User: The target is the NTF2-related export protein from Steinernema, possibly a single domain of it: MAAASALTKEDEEVCQSTNEFVKIYHKTVDQNRSRLNHLYCLQKATLVWNGTPVEGPDDIQAFWEKLPTSTHRMNTLDAQKMVVPNMDGILITITGNVTFDGPAGDHVFTHSLVLEKEDGIYKVRSDQYRFLD

The starting binder is this nanobody, numbered sequentially rather than by an antibody scheme: QVQLQESGGGLVQAGGSLRVSCAASGRPFSDLSVAWFRQAPGKEREFLAAMGFDETTAYGDSVRGRFTISRDYAKNSVDLQLDGLRPEDTAVYYCAAGRGYVVRRREERFDYWGQGTQVTVSS

A model of the two together, with the target as the first chain:
């Protein structure tokens, strides 16, 4: 028996927060990378980008700034409140297409993010970004 | 903890211009959506303008085309340029900030409020 097809108020808030965040994140990464560090947690934020770990919000921003200009288009988004004691977080899984300027070209990508509230606002604690093709 | 302080209010003649400014202490505005409201005596607080993290803007209908919201990241401030002022624009002008990235218009979406700055427009 499917017991939980109806959204609760908490589920609705998670969905809304997730959609808003992802749109802001993609716009920032595509159009204003100089502010990307503001979307990551100050403490212990980690990106794994195609297998390469990058630590800390400033270094994560600098990593993206070295890449060609990108345009991200999201195809799917799934979000789930984390079921981990003492963690107020959201797990997000995205699939989509990205176009980089120049020879880097087009890719199918997946991006998994763990968000945590920091002073009441969701920021990225940890994410993993990978080309699938 | 964010504290907001408005400045730049005052007395101005009808048809004139004024620039009100909102400065933050405690944290940069970069993580916050921001807005300006006003309230005249005996009236409900009225939404004027807002700006999100990505600089998307929104304006209230009564002020569209006359007021302009902008950010100054170096000064960590958000300004509202008030042009074409009329006596009915007389009010206390409030800066507000919320813990979210997108534009919000409803006052219950904002967690931080300044004390307000008085704008008085004489005929």
């Amino acid at each position: 028996m499917a017991a939980a097809s109806a959204l609760t108020k908490e589920d609705e808030e998670v969905c809304q927060s997730t959609n808003e965040f992802v749109k802001i994140y993609h716009k920032t990464v595509d159009q204003n990378r100089s502010r990307l560090n503001h979307l990551y947690c100050l403490q212990k934020a980690t990106l794994v980008w195609n297998g390469t770990p990058v630590e800390g919000p400033d270094d994560i921003q600098a990593f993206w700034e070295k890449l060609p200009t990108s345009t991200h288009r999201m195809n799917t988004l799934d979000a789930q409140k984390m079921v981990v004691p003492n963690m107020d977080g959201i797990l997000i899984t995205i699939t989509g297409n990205v176009t980089f300027d120049g020879p880097a070209g087009d890719h199918v990508f997946t991006h998994s993010l763990v968000l945590e509230k920091e002073d009441g606002i969701y920021k990225v604690r940890s994410d993993q970004y990978r080309f699938l093709d | 903890q964010v504290q907001l302080q408005e400045s730049g209010g005052g007395l101005v003649q009808a048809g004139g211009s004024l620039r009100v400014s909102c400065a933050a202490s405690g944290r940069p505005f970069s993580d916050l959506s921001v807005a300006w409201f006003r309230q005249a005596p005996g009236k409900e607080r009225e939404f004027l303008a807002a700006m999100g993290f990505d600089e998307t803007t929104a304006y209230g209908d009564s002020v569209r085309g006359r007021f302009t919201i902008s950010r100054d990241y170096a000064k960590n401030s958000v300004d509202l340029q008030l042009d074409g002022l009329r006596p009915e624009d007389t009010a206390v002008y409030y800066c507000a900030a919320g813990r979210g990235y997108v534009v919000r218009r409803r006052e219950e979406r904002f967690d931080y409020w300044g004390q307000g700055t008085q704008v008085t427009v004489s005929s």

Reply: All structures and binding changes here are computed, not measured: a model predicts each interface and rates it.

User: What does the binder replacement V102K do?

Reply: Val102, in the binder's CDR3, rests against the target's Glu20 and Ile24. The mutant comes out far behind in the prediction, so the starting design remains the template, the best design so far on which each mutant is built. Lys102 still touches Glu20 but forms no salt bridge and loses Ile24. A long, charged side chain probably suits this partly hydrophobic spot poorly.

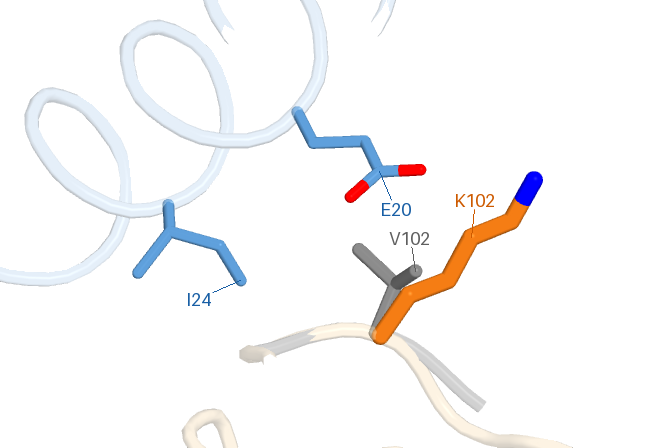
V102K, with the old side chain in gray, the new one in orange, and the target's Glu20 and Ile24 in blue. Dashes in these pictures mark polar contacts in a single prediction; the text goes by what most predictions agree on, which may be fewer bonds.

User: What about G98R?

Reply: Gly98 in CDR3 has no lasting contact with the target. The replacement is predicted to be strongly deleterious and is dropped. Arg98 finds no partner either, although the binder's Arg99 gains a hydrogen bond to the backbone of target Asp119. The contacts do not explain the loss; perhaps the loop needs glycine's small size or flexibility.

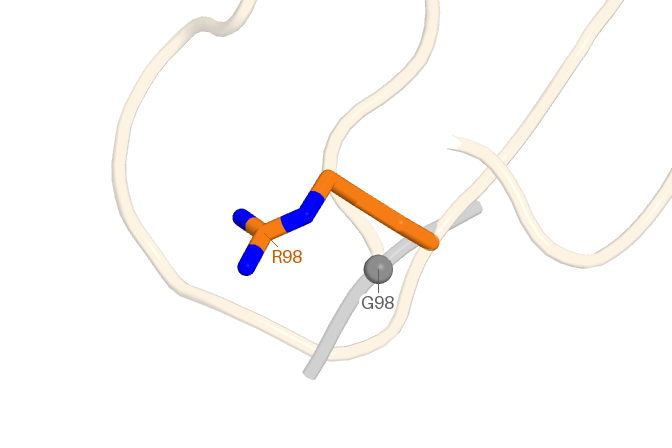
G98R, with no target residue near enough to draw.

User: How does F53Y fare?

Reply: Phe53 in CDR2 nestles among the target's Ile24, Arg35, His38 and Leu39, and its backbone hydrogen-bonds to Arg35. Tyrosine comes out far behind in the prediction, so phenylalanine stays. The mutant cannot be placed reliably on the target, leaving its contacts unknown. The site may have no room or polar partner for the added hydroxyl.

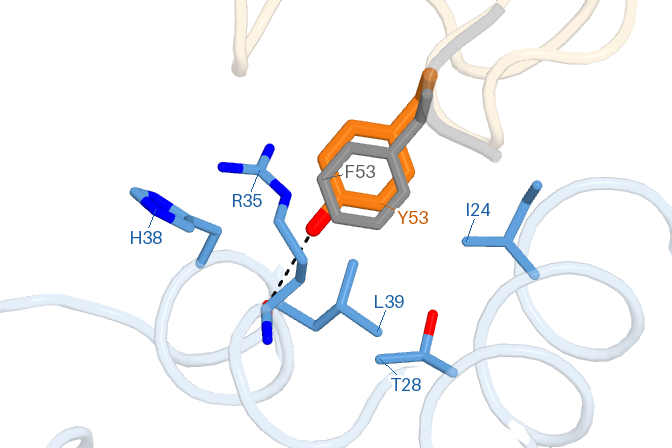
F53Y among the target's Ile24, Thr28, Arg35, His38 and Leu39.

User: And Y101R?

Reply: Tyr101 in CDR3 lies against the target's Phe21, Ile24, Leu39 and Ile121 and hydrogen-bonds to the backbone of target Tyr122. Arginine is predicted to be strongly deleterious, and the template stands. No dependable binding arrangement emerges, plausibly because a flexible, charged side chain replaces a ring in a hydrophobic patch.

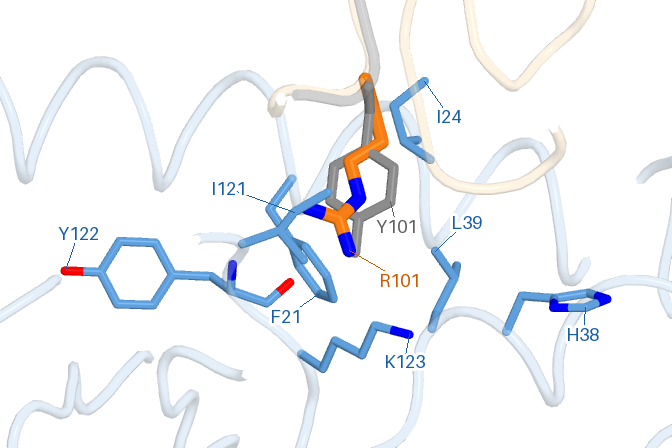
Y101R laid onto the template's pose, near target Phe21, Ile24, Leu39, Ile121 and Tyr122.

User: What happens with D31E?

Reply: Asp31 in CDR1 forms a salt bridge with the target's Lys123. The mutant comes out behind in the prediction and is set aside. Glu31 keeps the bridge and adds packing and a hydrogen bond with target His38, so the contacts do not account for the result. The longer side chain may cost more to hold in place than it gains.

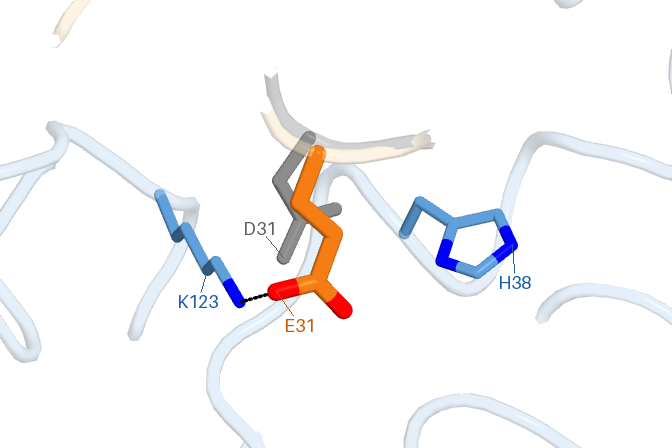
D31E beside the target's His38 and Lys123.

User: What does Y101F do?

Reply: This removes the hydroxyl from the binder's Tyr101, which sits on the hydrophobic patch and bonds to target Tyr122. It is predicted to be neutral, and tyrosine stays. Phe101 touches the target's Phe21, Leu39, Ile121 and Lys123, giving up Ile24 and the hydrogen bond. Elsewhere, the binder's Arg27 and Asp31 pick up target Ile121, Arg27 bonds to the backbone of target Asp119, and binder Ser30 loses its backbone bond to target Arg35. The ring seems to matter more than the hydroxyl.

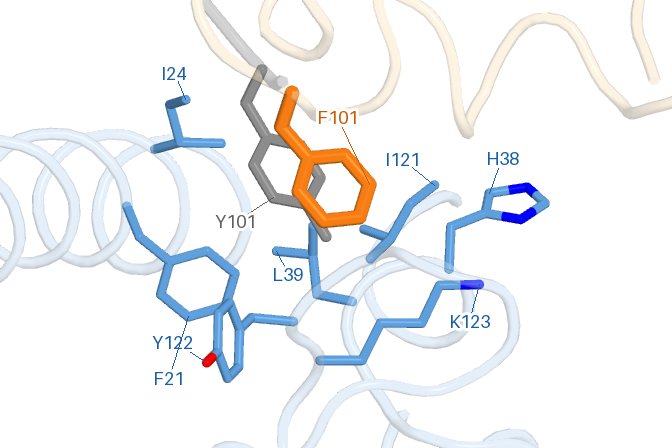
Y101F with the target's Phe21, Ile24, Leu39, Ile121, Tyr122 and Lys123.

User: How about G100T?

Reply: Gly100 in CDR3 only grazes the target's Ile121. The mutant comes out ahead in the prediction and becomes the template. Thr100 makes just marginal contact with target Glu20 and Ile121, too little to explain the gain. Replacing glycine restricts the backbone, which may steady the loop carrying the binder's Tyr101 and Val102.

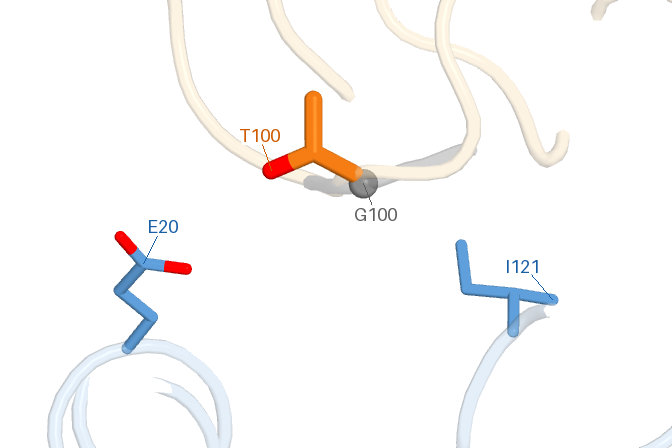
G100T near the target's Glu20 and Ile121.

User: And T100S at the same position?

Reply: The binder's Thr100 brushes target Glu20 and Ile121. Serine comes out level in the prediction, so threonine is retained. Ser100 makes the same light contacts. The methyl group appears dispensable, pointing to something both residues share, such as a hydroxyl or less backbone freedom than glycine.

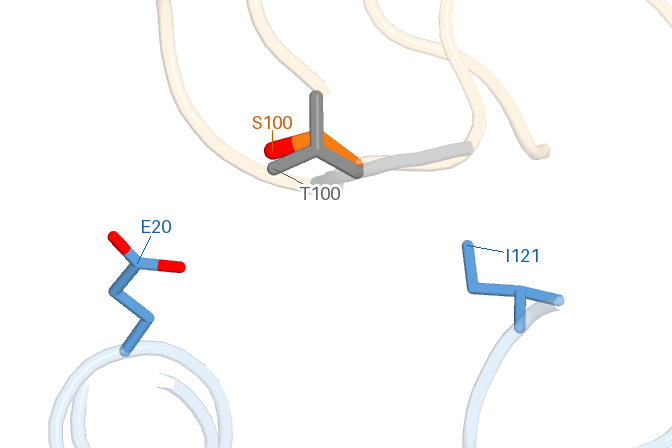
T100S near the target's Glu20 and Ile121.

User: What is the effect of F53D?

Reply: The binder's Phe53 sets its ring against target Ile24, Arg35, His38 and Leu39. Aspartate is predicted to be strongly deleterious and is not kept. The model settles on no trustworthy placement for this mutant. Despite the nearby positive charge of Arg35, a small carboxylate probably cannot stand in for a nonpolar ring.

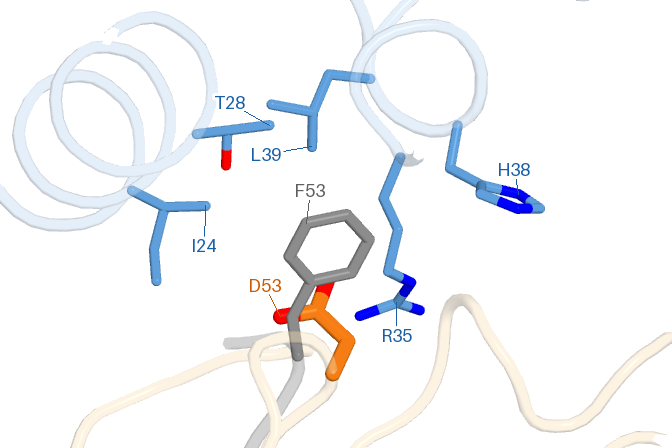
F53D laid onto the template's pose, among target Ile24, Thr28, Arg35, His38 and Leu39.

User: What about R99L?

Reply: Arg99 in CDR3 leans on the target's Gly120. The replacement is predicted to be beneficial and joins G100T in the template. Leu99 leans on the same glycine, while binder Ser30 loses a hydrogen bond to target His38, so the contacts offer no clear reason. Since the arginine has no salt bridge to the target, leucine may supply similar packing without the cost of partly burying a charge.

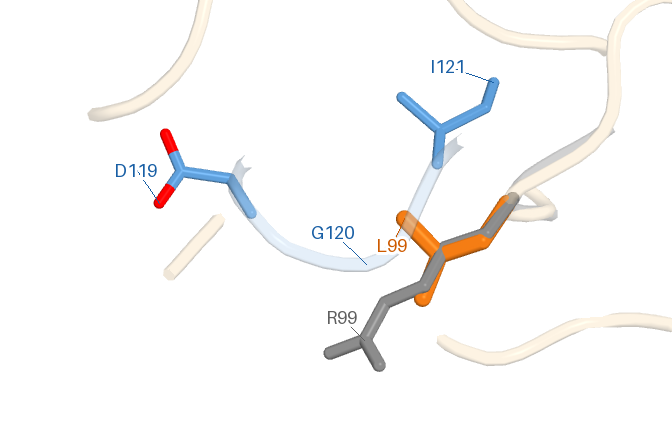
R99L beside the target's Asp119, Gly120 and Ile121.

User: How does F110Y fare?

Reply: Phe110 in CDR3 has no persistent contact with the target. The mutant comes out even in the prediction, leaving the template unchanged. Tyr110 does not engage the target either, which is probably why an added hydroxyl is tolerated here, unlike at binder position 53.

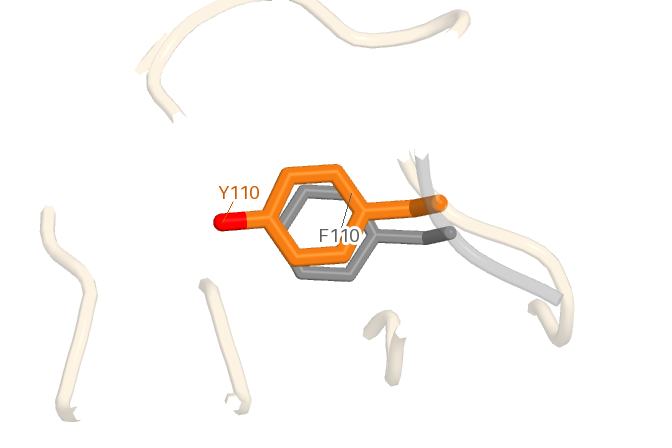
F110Y, with no target residue close enough to show.

User: And S30T?

Reply: Ser30 in CDR1 hydrogen-bonds through its backbone to the target's Arg35. Threonine is predicted to be neutral, so serine remains. Thr30 makes the same bond, and a backbone contact is presumably little affected by an extra methyl group.

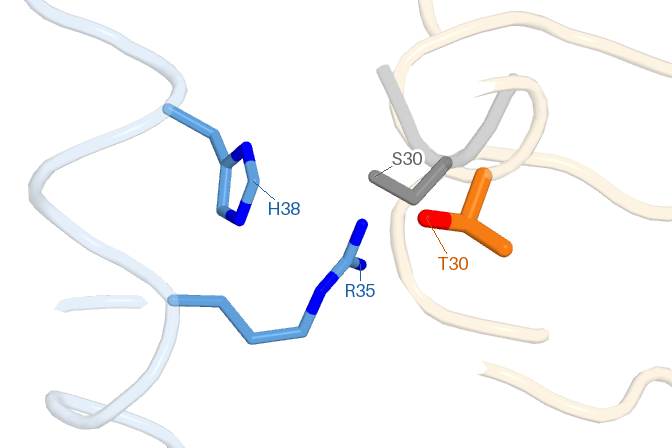
S30T next to the target's Arg35 and His38.

User: What does R109Y do?

Reply: Arg109 in CDR3 just reaches the target's Gln16. The mutant comes out neither ahead nor behind in the prediction and is not adopted. Tyr109 holds no regular contact with the target, suggesting that this fringe interaction contributes little.

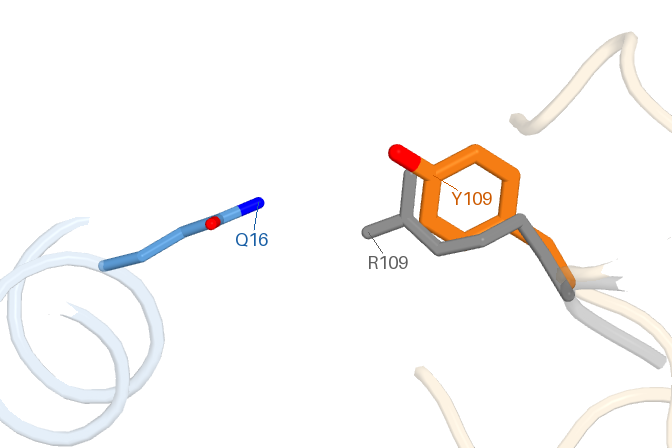
R109Y near the target's Gln16.

User: What happens with Y101F on the current template?

Reply: The binder's Tyr101 still covers target Phe21, Ile24, Leu39 and Ile121 and bonds to the Tyr122 backbone. Again the replacement is predicted to be neutral, and tyrosine stays. Phe101 trades Ile24 and that bond for target Lys123. Binder Arg27 gains a salt bridge to target Asp119, and binder Arg104 a hydrogen bond to target Ser17. Binder Ser30 swaps its bond to target Arg35 for packing on His38, and binder Val102 loses target Ile24. These shifts may offset one another while the ring holds the patch.

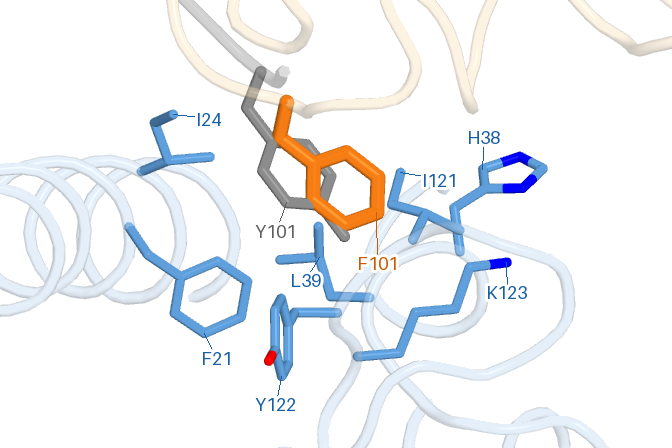
Y101F amid the target's Phe21, Ile24, Leu39, Ile121, Tyr122 and Lys123.

User: How about P28T?

Reply: Pro28 in CDR1 makes no sustained contact with the target. This mutant comes out ahead in the prediction and is the new template. Thr28 only skims target Asp119, but its neighbors shift: binder Ser30 gains a hydrogen bond and binder Asp31 a salt bridge, both with target Arg35. Binder Arg27 loses its packing on Asp119 and its bond to that residue's backbone. Removing proline's constraint may let CDR1 settle better around Arg35.

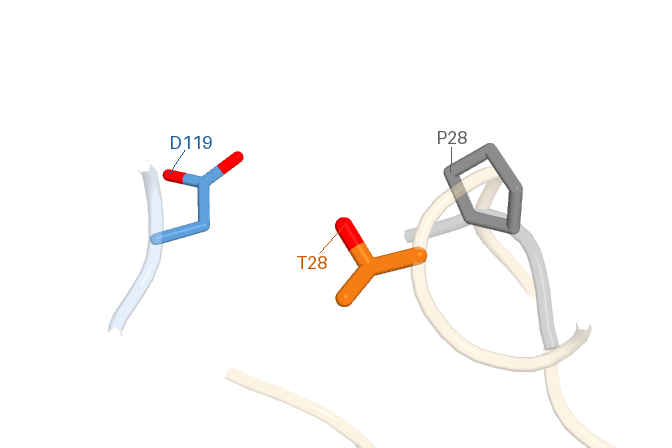
P28T near the target's Asp119.

User: What is the effect of R104K?

Reply: Arg104 in CDR3 forms a salt bridge with the target's Glu20. Lysine is predicted to be neutral, so the template keeps arginine. Lys104 preserves the bridge, suggesting that the positive charge matters more than the group carrying it.

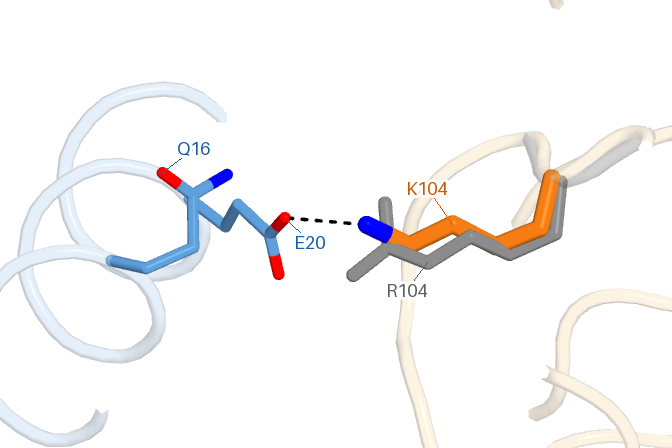
R104K with the target's Gln16 and Glu20.

User: And V102F?

Reply: The binder's Val102 sits against target Glu20 and Ile24. Phenylalanine comes out behind in the prediction, and valine stays. Although larger, Phe102 makes only glancing contact with those residues. Together with V102K, this suggests the spot suits a side chain that is both compact and nonpolar.

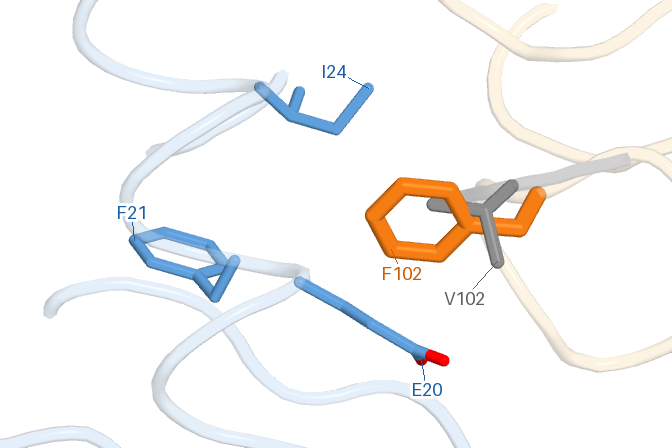
V102F beside the target's Glu20, Phe21 and Ile24.

User: What about Y101H?

Reply: The binder's Tyr101 contacts target Phe21, Ile24, Leu39 and Ile121 and bonds to the Tyr122 backbone. Histidine is predicted to be deleterious and is not carried forward. His101 keeps Phe21, Leu39 and Ile121 but loses Ile24 and the hydrogen bond. Phenylalanine gives up both without penalty, so histidine's smaller, more polar ring is the likelier cause.

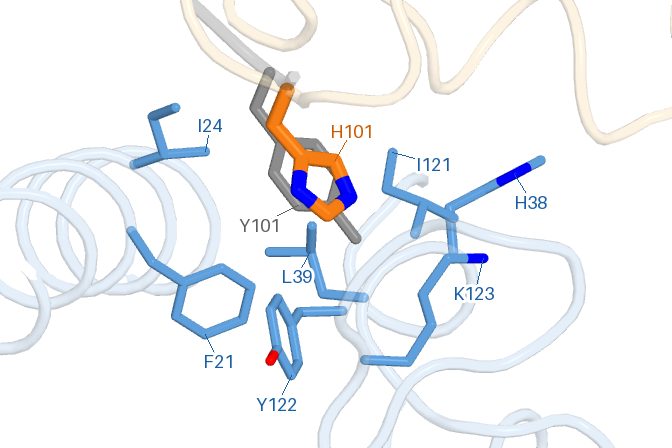
Y101H with the target's Phe21, Ile24, Leu39, Ile121 and Tyr122.

User: Which design is best overall?

Reply: The template carrying P28T, R99L and G100T comes out far ahead of the start in the prediction, and its interface is modelled with confidence. Its sequence is: QVQLQESGGGLVQAGGSLRVSCAASGRTFSDLSVAWFRQAPGKEREFLAAMGFDETTAYGDSVRGRFTISRDYAKNSVDLQLDGLRPEDTAVYYCAAGLTYVVRRREERFDYWGQGTQVTVSS

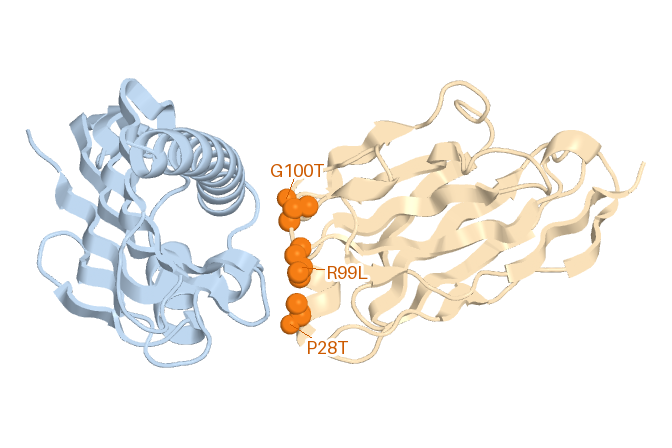
The whole final complex, with the target in pale blue, the binder in pale orange, and side chains that differ from the start as orange spheres.

User: What does this target want from a binder?

Reply: The predictions favor aromatic anchors on its hydrophobic surface. Binder position 53 suits phenylalanine, set against target Ile24, Arg35, His38 and Leu39. Binder position 101 takes tyrosine or phenylalanine against target Phe21, Leu39 and Ile121, with a compact valine beside it at 102.

Around this core, the favored design matches the target's charges. Binder Asp31 pairs with target Arg35 and Lys123, and arginine or lysine at binder position 104 pairs with target Glu20. Serine or threonine at binder position 30 supplies a backbone bond to Arg35. The binder's Asp54 and Thr56 engage target Lys27, and binder Tyr73 rests on Arg35, though no mutant tests those positions. The predicted gains come beside the anchors, possibly through loop shape or less buried charge: threonine at binder position 28, leucine at 99, and threonine or serine at 100.

In the binder, the predictions disfavor a hydroxyl or negative charge at 53, arginine or histidine at 101, long or bulky side chains at 102, lengthening Asp31 to glutamate, and arginine in place of Gly98.